# Reading a nanobody interface on chloramphenicol acetyltransferase

## The starting design

The target is a bacterial chloramphenicol acetyltransferase, an enzyme that inactivates the antibiotic chloramphenicol; the sequence may be one domain of it. The binder is a nanobody. Every structure and every verdict on binding here is computed from predicted models, not measured.

Target: MDVIDEAYIGKGDTHIKDGVWLGMRAMIMPGVTIGEGAIVAANSVVTKDVEPYTIVGGSPAKLVKHRFDKPVVEELISMKIYDWPPEKFESLRRHLCDSDLSKLTRAITDYDKGL

Starting binder: QVQLQESGGGLVQAGGSLRLSCAASGNISSIDNVGWYRQAPGKERELVASIFYDGEIIYADSVKGRFTISRDNAKNTVYLQMNSLKPEDTAVYYCAAGKIKPLGGQGVYVVITIYWGQGTQVTVSS

Residues are numbered sequentially along each chain. The binder sits on target loops rich in nonpolar side chains, with Arg25 among them. Its long third loop, CDR3, supplies much of the contact. There Val108 lies against target Leu22 and Ala26, Tyr109 and Val111 both touch Met27, and Val110 meets Ile28. Backbone hydrogen bonds tie Gly107 to Arg25, Tyr109 to Ala26 and Ile28, and Val111 to Ile28. In CDR2, Phe52 rests on Met27 and Met29, and Ile58 on Val45. At the edge, binder Asp61 forms a salt bridge with target Lys62.

## I58V/V110A

How does I58V/V110A change binding to the target? It is predicted to weaken it, so the starting design remains the working design. Ile58 in CDR2 touches target Val45, and Val110 in CDR3 touches Ile28. The model places neither replacement with confidence. Both mutations trim a nonpolar side chain, which probably costs contact, but the pair cannot show which one matters more.

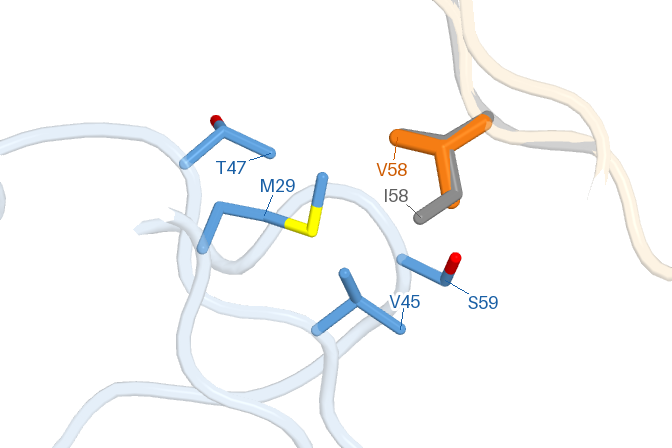
I58V, with the old side chain in gray, the new one in orange and target residues Met29, Val45, Thr47 and Ser59 in blue. Throughout, dashed lines are the polar contacts of just the one model drawn; the description keeps to bonds found in a majority of the models.

## Q106E

Would the Q106E candidate bind the target less well than the working design? No, it is predicted to bind about as well, and the working design is kept. Gln106, in CDR3, only grazes target Met24, and so does Glu106. Elsewhere, binder Leu47 gains contact with Met29. The new negative charge probably has little effect because the side chain meets so little of the target.

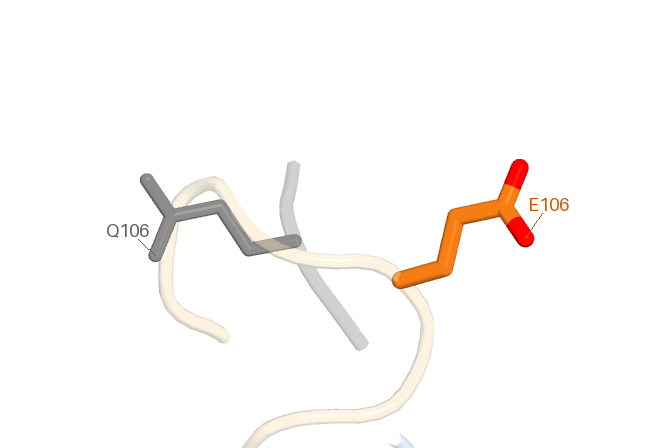
Q106E, where no target residue is close enough to be drawn.

## V111T

Is V111T likely to make the binder stickier toward the target? No, it is predicted to be less sticky, and the mutation is dropped. Val111, in CDR3, nestles against target Met27, Met29 and Pro30, and its backbone hydrogen-bonds with that of Ile28. Thr111 has no confidently modelled position. Threonine is close to valine in size but carries a polar hydroxyl, which likely suits these nonpolar neighbors less well.

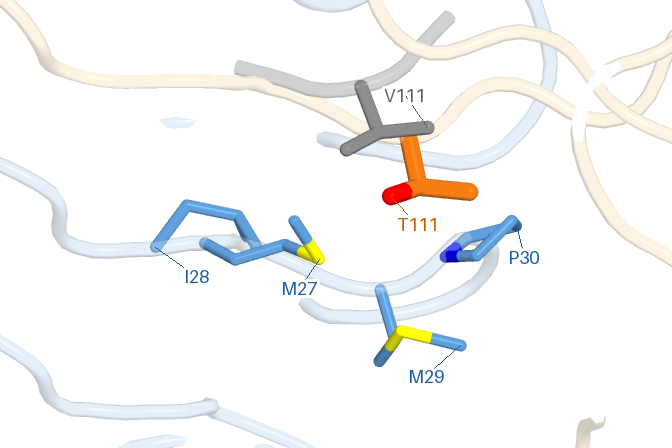
V111T beside target residues Met27, Ile28, Met29 and Pro30.

## S50E

If the working design acquires S50E, which way would binding move? Probably nowhere: the prediction is flat, and the mutation is not carried forward. Ser50, in CDR2, brushes Met29, while Glu50 lies against Met27. The binder also shifts. Glu44 gains contact with Pro60 and a salt bridge with Lys62, and Leu47 trades Thr47 for Val45. Meanwhile Phe52 loses Met29 and Ile58 loses Val45. These gains and losses may roughly cancel.

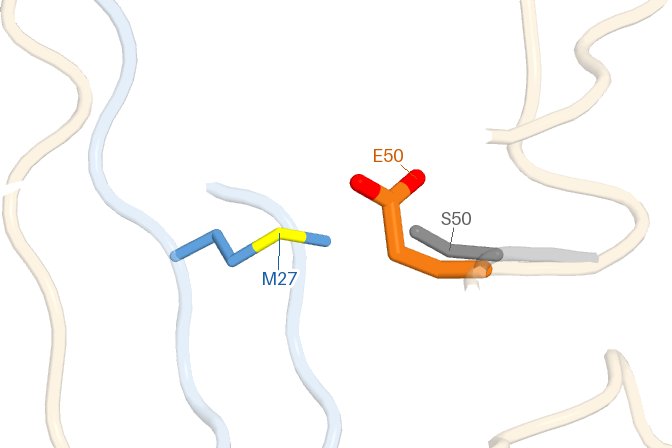
S50E, with target residue Met27 drawn.

## I112Y

How does I112Y change binding to the target? It is predicted to strengthen it, and the candidate becomes the working design. Ile112, in CDR3, merely skims target Pro30, whereas Tyr112 rests on Ile9. The larger aromatic side chain probably covers more nonpolar surface. One less welcome change is that binder Lys64 now comes near target Lys62, and their like charges should repel.

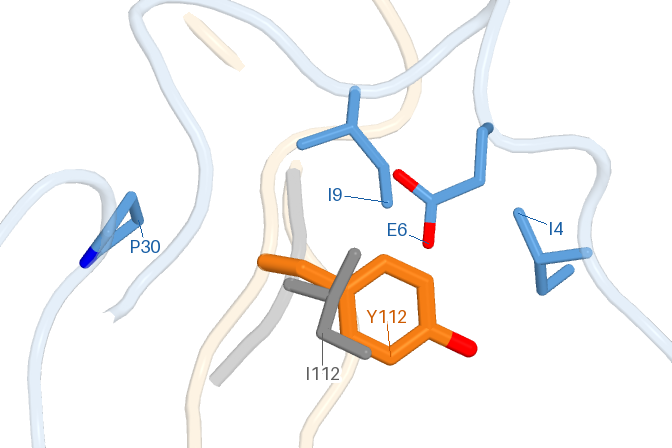
I112Y near target residues Ile4, Glu6, Ile9 and Pro30.

## G107D

Would the G107D candidate bind less well than the working design? No, it is predicted to bind better, and it becomes the new working design, keeping Tyr112. Gly107, in CDR3, has no side chain and meets the target through a backbone hydrogen bond with Arg25. Asp107 keeps that bond and adds contact with Met24. Its negative charge may also suit the positively charged Arg25 nearby, though the model shows no salt bridge between them.

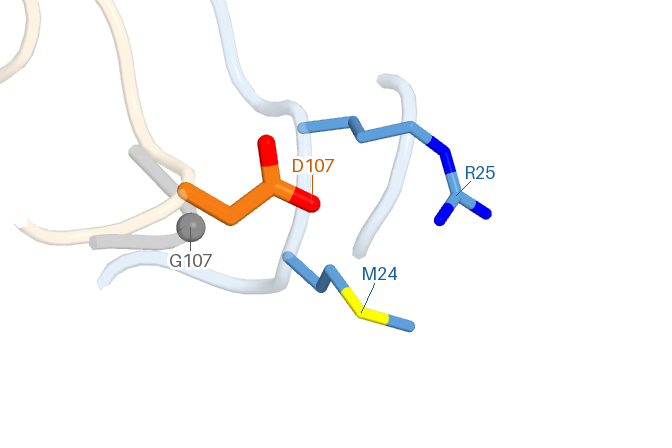
G107D beside target residues Met24 and Arg25.

## I58N

Is I58N likely to make the binder stickier toward the target? No, it is predicted to be far less sticky, and the working design stands. Ile58 again lies on target Val45, but Asn58 finds no confidently modelled place. Asparagine swaps a nonpolar side chain for a polar amide, a likely poor match for valine.

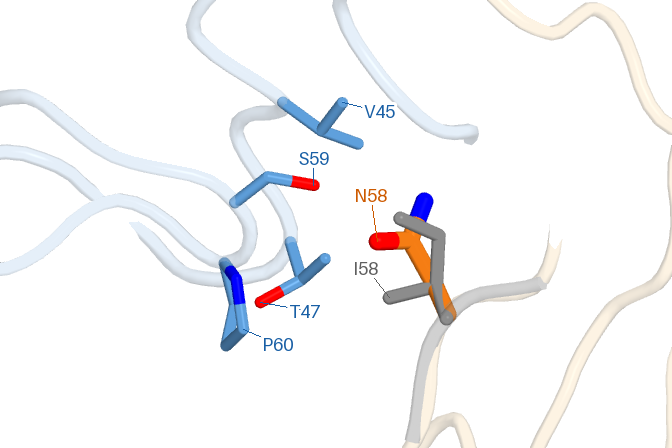
I58N, with target residues Val45, Thr47, Ser59 and Pro60 drawn.

## Y112H

If the working design acquires Y112H, which way would binding move? It most likely stays flat, so Tyr112 is retained. In the current model Tyr112 lies against target Tyr8. His112 only brushes Tyr8 and Pro30, while neighboring Thr113 picks up contact with Pro30. Histidine is smaller but still aromatic, and the new threonine contact may make up for what the ring loses.

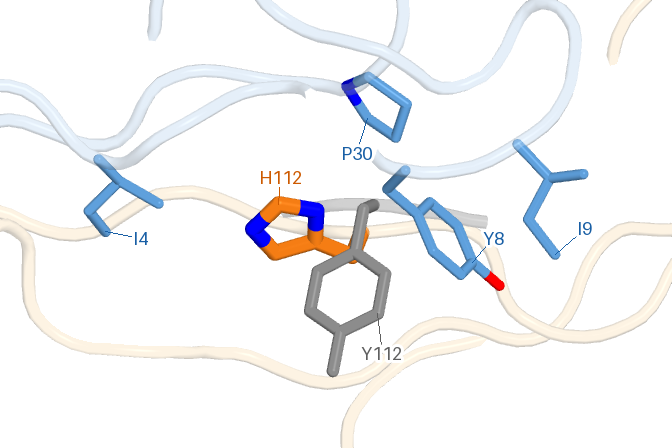
Y112H near target residues Ile4, Tyr8, Ile9 and Pro30.

## P102T/G104S

How does P102T/G104S change binding to the target? It is predicted to improve it, and both mutations join the working design. Neither Pro102 nor Gly104, both in CDR3, has a steady target contact. Thr102 just reaches Asp2, and Ser104 still touches nothing steadily.

The larger change is in the pose. Tyr37 gains Met29, Glu56 gains Arg25, and Leu47 moves from Thr47 to Val45, while Phe52 gives up Met29 and Ile58 gives up Val45. The pairing of Glu56 with the oppositely charged Arg25 may help, but the two mutations' shares cannot be separated here.

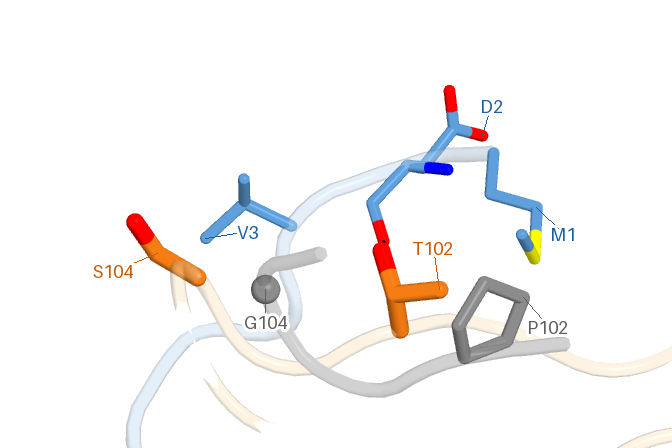
P102T/G104S near target residues Met1, Asp2 and Val3.

## E56W

Would the E56W candidate bind less well than the working design? Yes, it is predicted to bind less well, and Glu56 stays. This CDR2 residue packs against target Arg25 and forms a salt bridge with it. Trp56 turns to Met27 and Val45 instead, and the pose shifts, costing Tyr37 its contact with Met29. Tryptophan offers plenty of nonpolar surface but no negative charge for Arg25, which likely explains part of the loss.

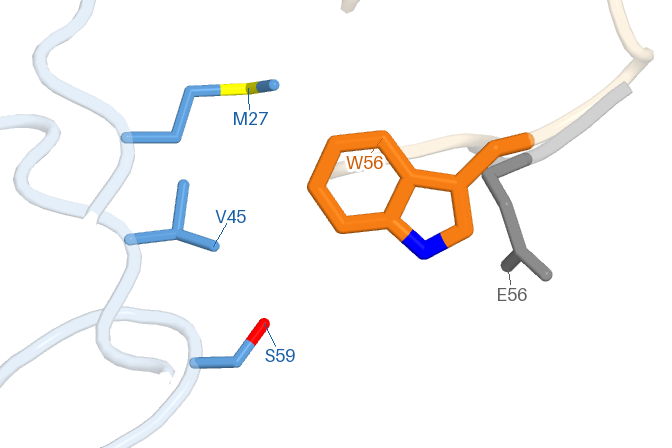
E56W, with target residues Met27, Val45 and Ser59 drawn.

## I58N in the shifted pose

Is I58N likely to make the binder stickier now that the pose has changed? No, it is predicted to be far less sticky, and the working design is unchanged. Ile58 now rests on target Met27. Asn58 is modelled touching both Met27 and Val45, so lost contact does not explain the result. More likely, a polar amide is simply a poor partner for these nonpolar side chains.

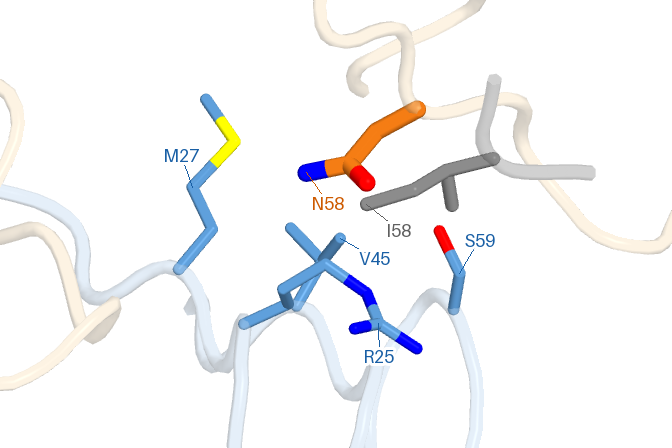
I58N beside target residues Arg25, Met27, Val45 and Ser59.

## N33I

If the working design acquires N33I, which way would binding move? Sharply downward, according to the prediction, so Asn33 is kept. This CDR1 residue only grazes target Met27, and Ile33 only grazes Met29. Those slight contacts do not explain so large a drop. The pose also shifts: Tyr37 loses Met29 and Glu56 loses Arg25, while Ile58 gains Val45 and Asp61 gains a salt bridge with Lys62. Losing the Arg25 contact may contribute.

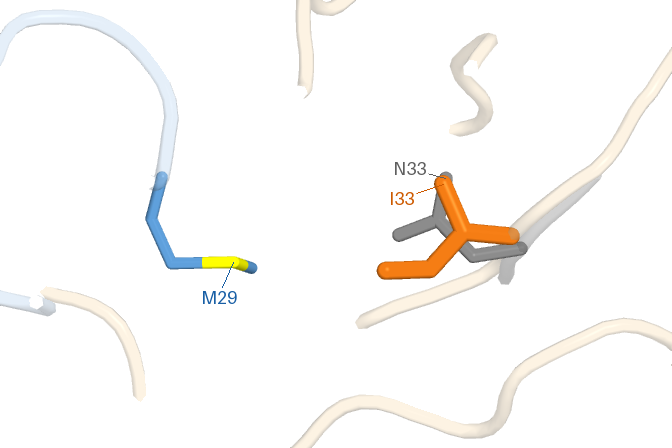
N33I, with target residue Met29 drawn.

## F52V/Y112R

How does F52V/Y112R change binding to the target? It is predicted to weaken it, and neither mutation is kept. Phe52, in CDR2, touches target Met27, while Val52 touches Met27 and Met29. At position 112, tyrosine and arginine alike only brush Pro30. The direct contacts therefore offer no clear reason. The pose does shift, with Glu56 leaving Arg25 and Tyr37 leaving Met29, but the pair leaves open which mutation is responsible.

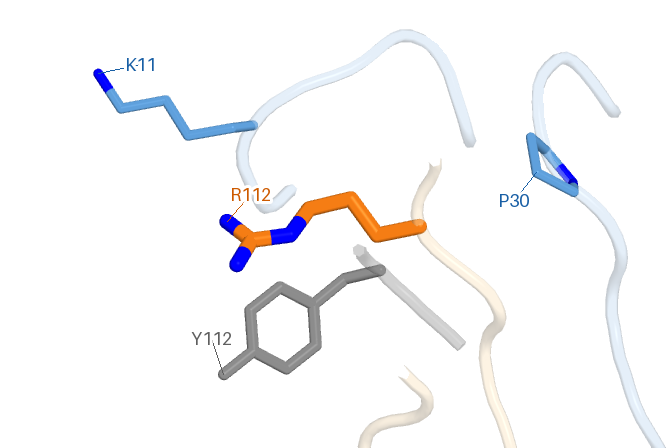
Y112R near target residues Lys11 and Pro30.

## E56W/I100V

Would the E56W/I100V candidate bind less well than the working design? Yes, less well, by the prediction, and the working design holds. Trp56 again leaves target Arg25 for Met27 and Val45, giving up the salt bridge. Position 100, in CDR3, has no steady target contact with either side chain. The outcome matches that of E56W alone, so the lost charge pairing is again a likely factor, while the effect of I100V remains unknown.

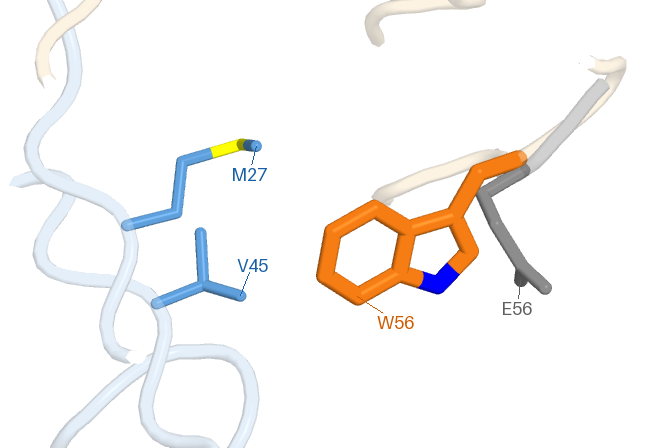
E56W, with target residues Met27 and Val45 drawn.

## Y109V

Is Y109V likely to make the binder stickier toward the target? No, it is predicted to be far less sticky, and Tyr109 stays. This CDR3 residue packs on target Arg25 and Met27, with backbone hydrogen bonds to Ala26 and Ile28. Val109 keeps those bonds and Met27 but loses Arg25. The pose shifts too, and Glu56 also leaves Arg25. Valine's smaller, non-aromatic side chain probably cannot cover the same surface.

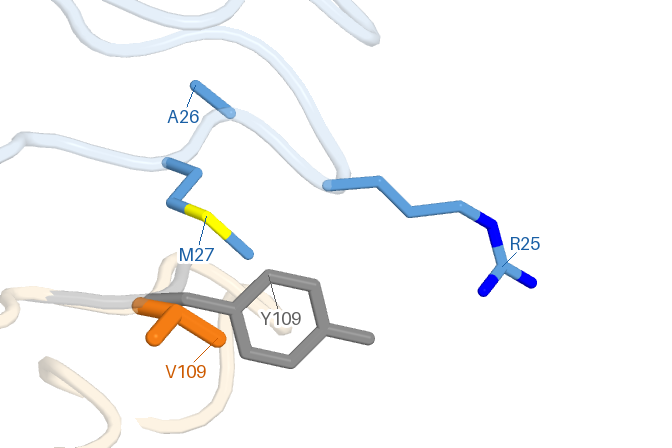
Y109V beside target residues Arg25, Ala26 and Met27.

## T102P

If the working design acquires T102P, which way would binding move? Downward, most likely, so Thr102 is kept. Thr102 grazes target Asp2, and Pro102 has no steady contact. The pose also shifts, with Tyr37 losing Met29 and Glu56 losing Arg25, while Phe52 regains Met29 and Ile58 regains Val45. With Ser104 present throughout, this isolates a predicted benefit of threonine over proline, though so light a contact hardly explains it.

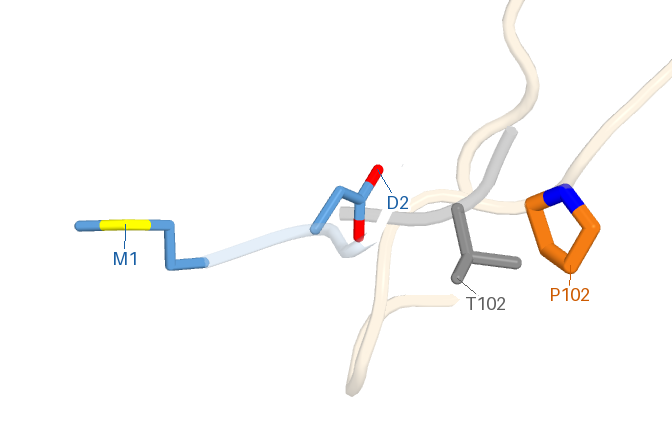
T102P near target residues Met1 and Asp2.

## The final design

The overall best is the working design that carries I112Y, G107D and P102T/G104S. It is predicted to bind far better than the starting design, with moderate confidence in the modelled interface.

Final binder: QVQLQESGGGLVQAGGSLRLSCAASGNISSIDNVGWYRQAPGKERELVASIFYDGEIIYADSVKGRFTISRDNAKNTVYLQMNSLKPEDTAVYYCAAGKIKTLSGQDVYVVYTIYWGQGTQVTVSS

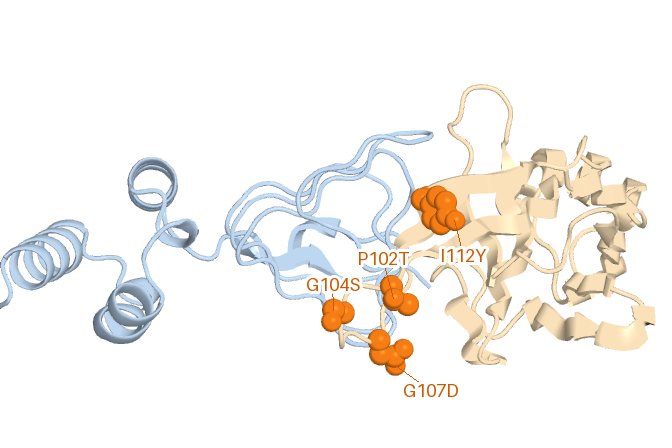
The whole final complex, with the target in pale blue, the binder in pale orange and the side chains that differ from the start as orange spheres.

## What this target wants from a binder

The predictions favor a nonpolar CDR3 core with a few well-placed polar or charged residues around it. Position 111 favors valine over threonine, against Met27 and Pro30. Position 109 favors tyrosine, which reaches both Arg25 and Met27; valine there is far worse, even with its backbone bonds intact. Position 112 favors tyrosine over isoleucine and tolerates histidine, while arginine was tried only alongside F52V.

Around Arg25, negative charge looks useful: aspartate outdoes glycine at 107, and glutamate outdoes tryptophan at 56. Charge alone is no recipe, since glutamate at 106 or 50 changed little in the starting design.

Position 58 wants isoleucine. Asparagine is far worse in both poses, and valine was tried only in a losing pair. Asparagine at 33 and threonine at 102 are also favored, although their light contacts don't show why. The separate value of Ser104 remains untested.

What to avoid, on these predictions, is a polar side chain set against Met27 or Val45, a smaller residue in place of Tyr109, or any change that draws Glu56 away from Arg25.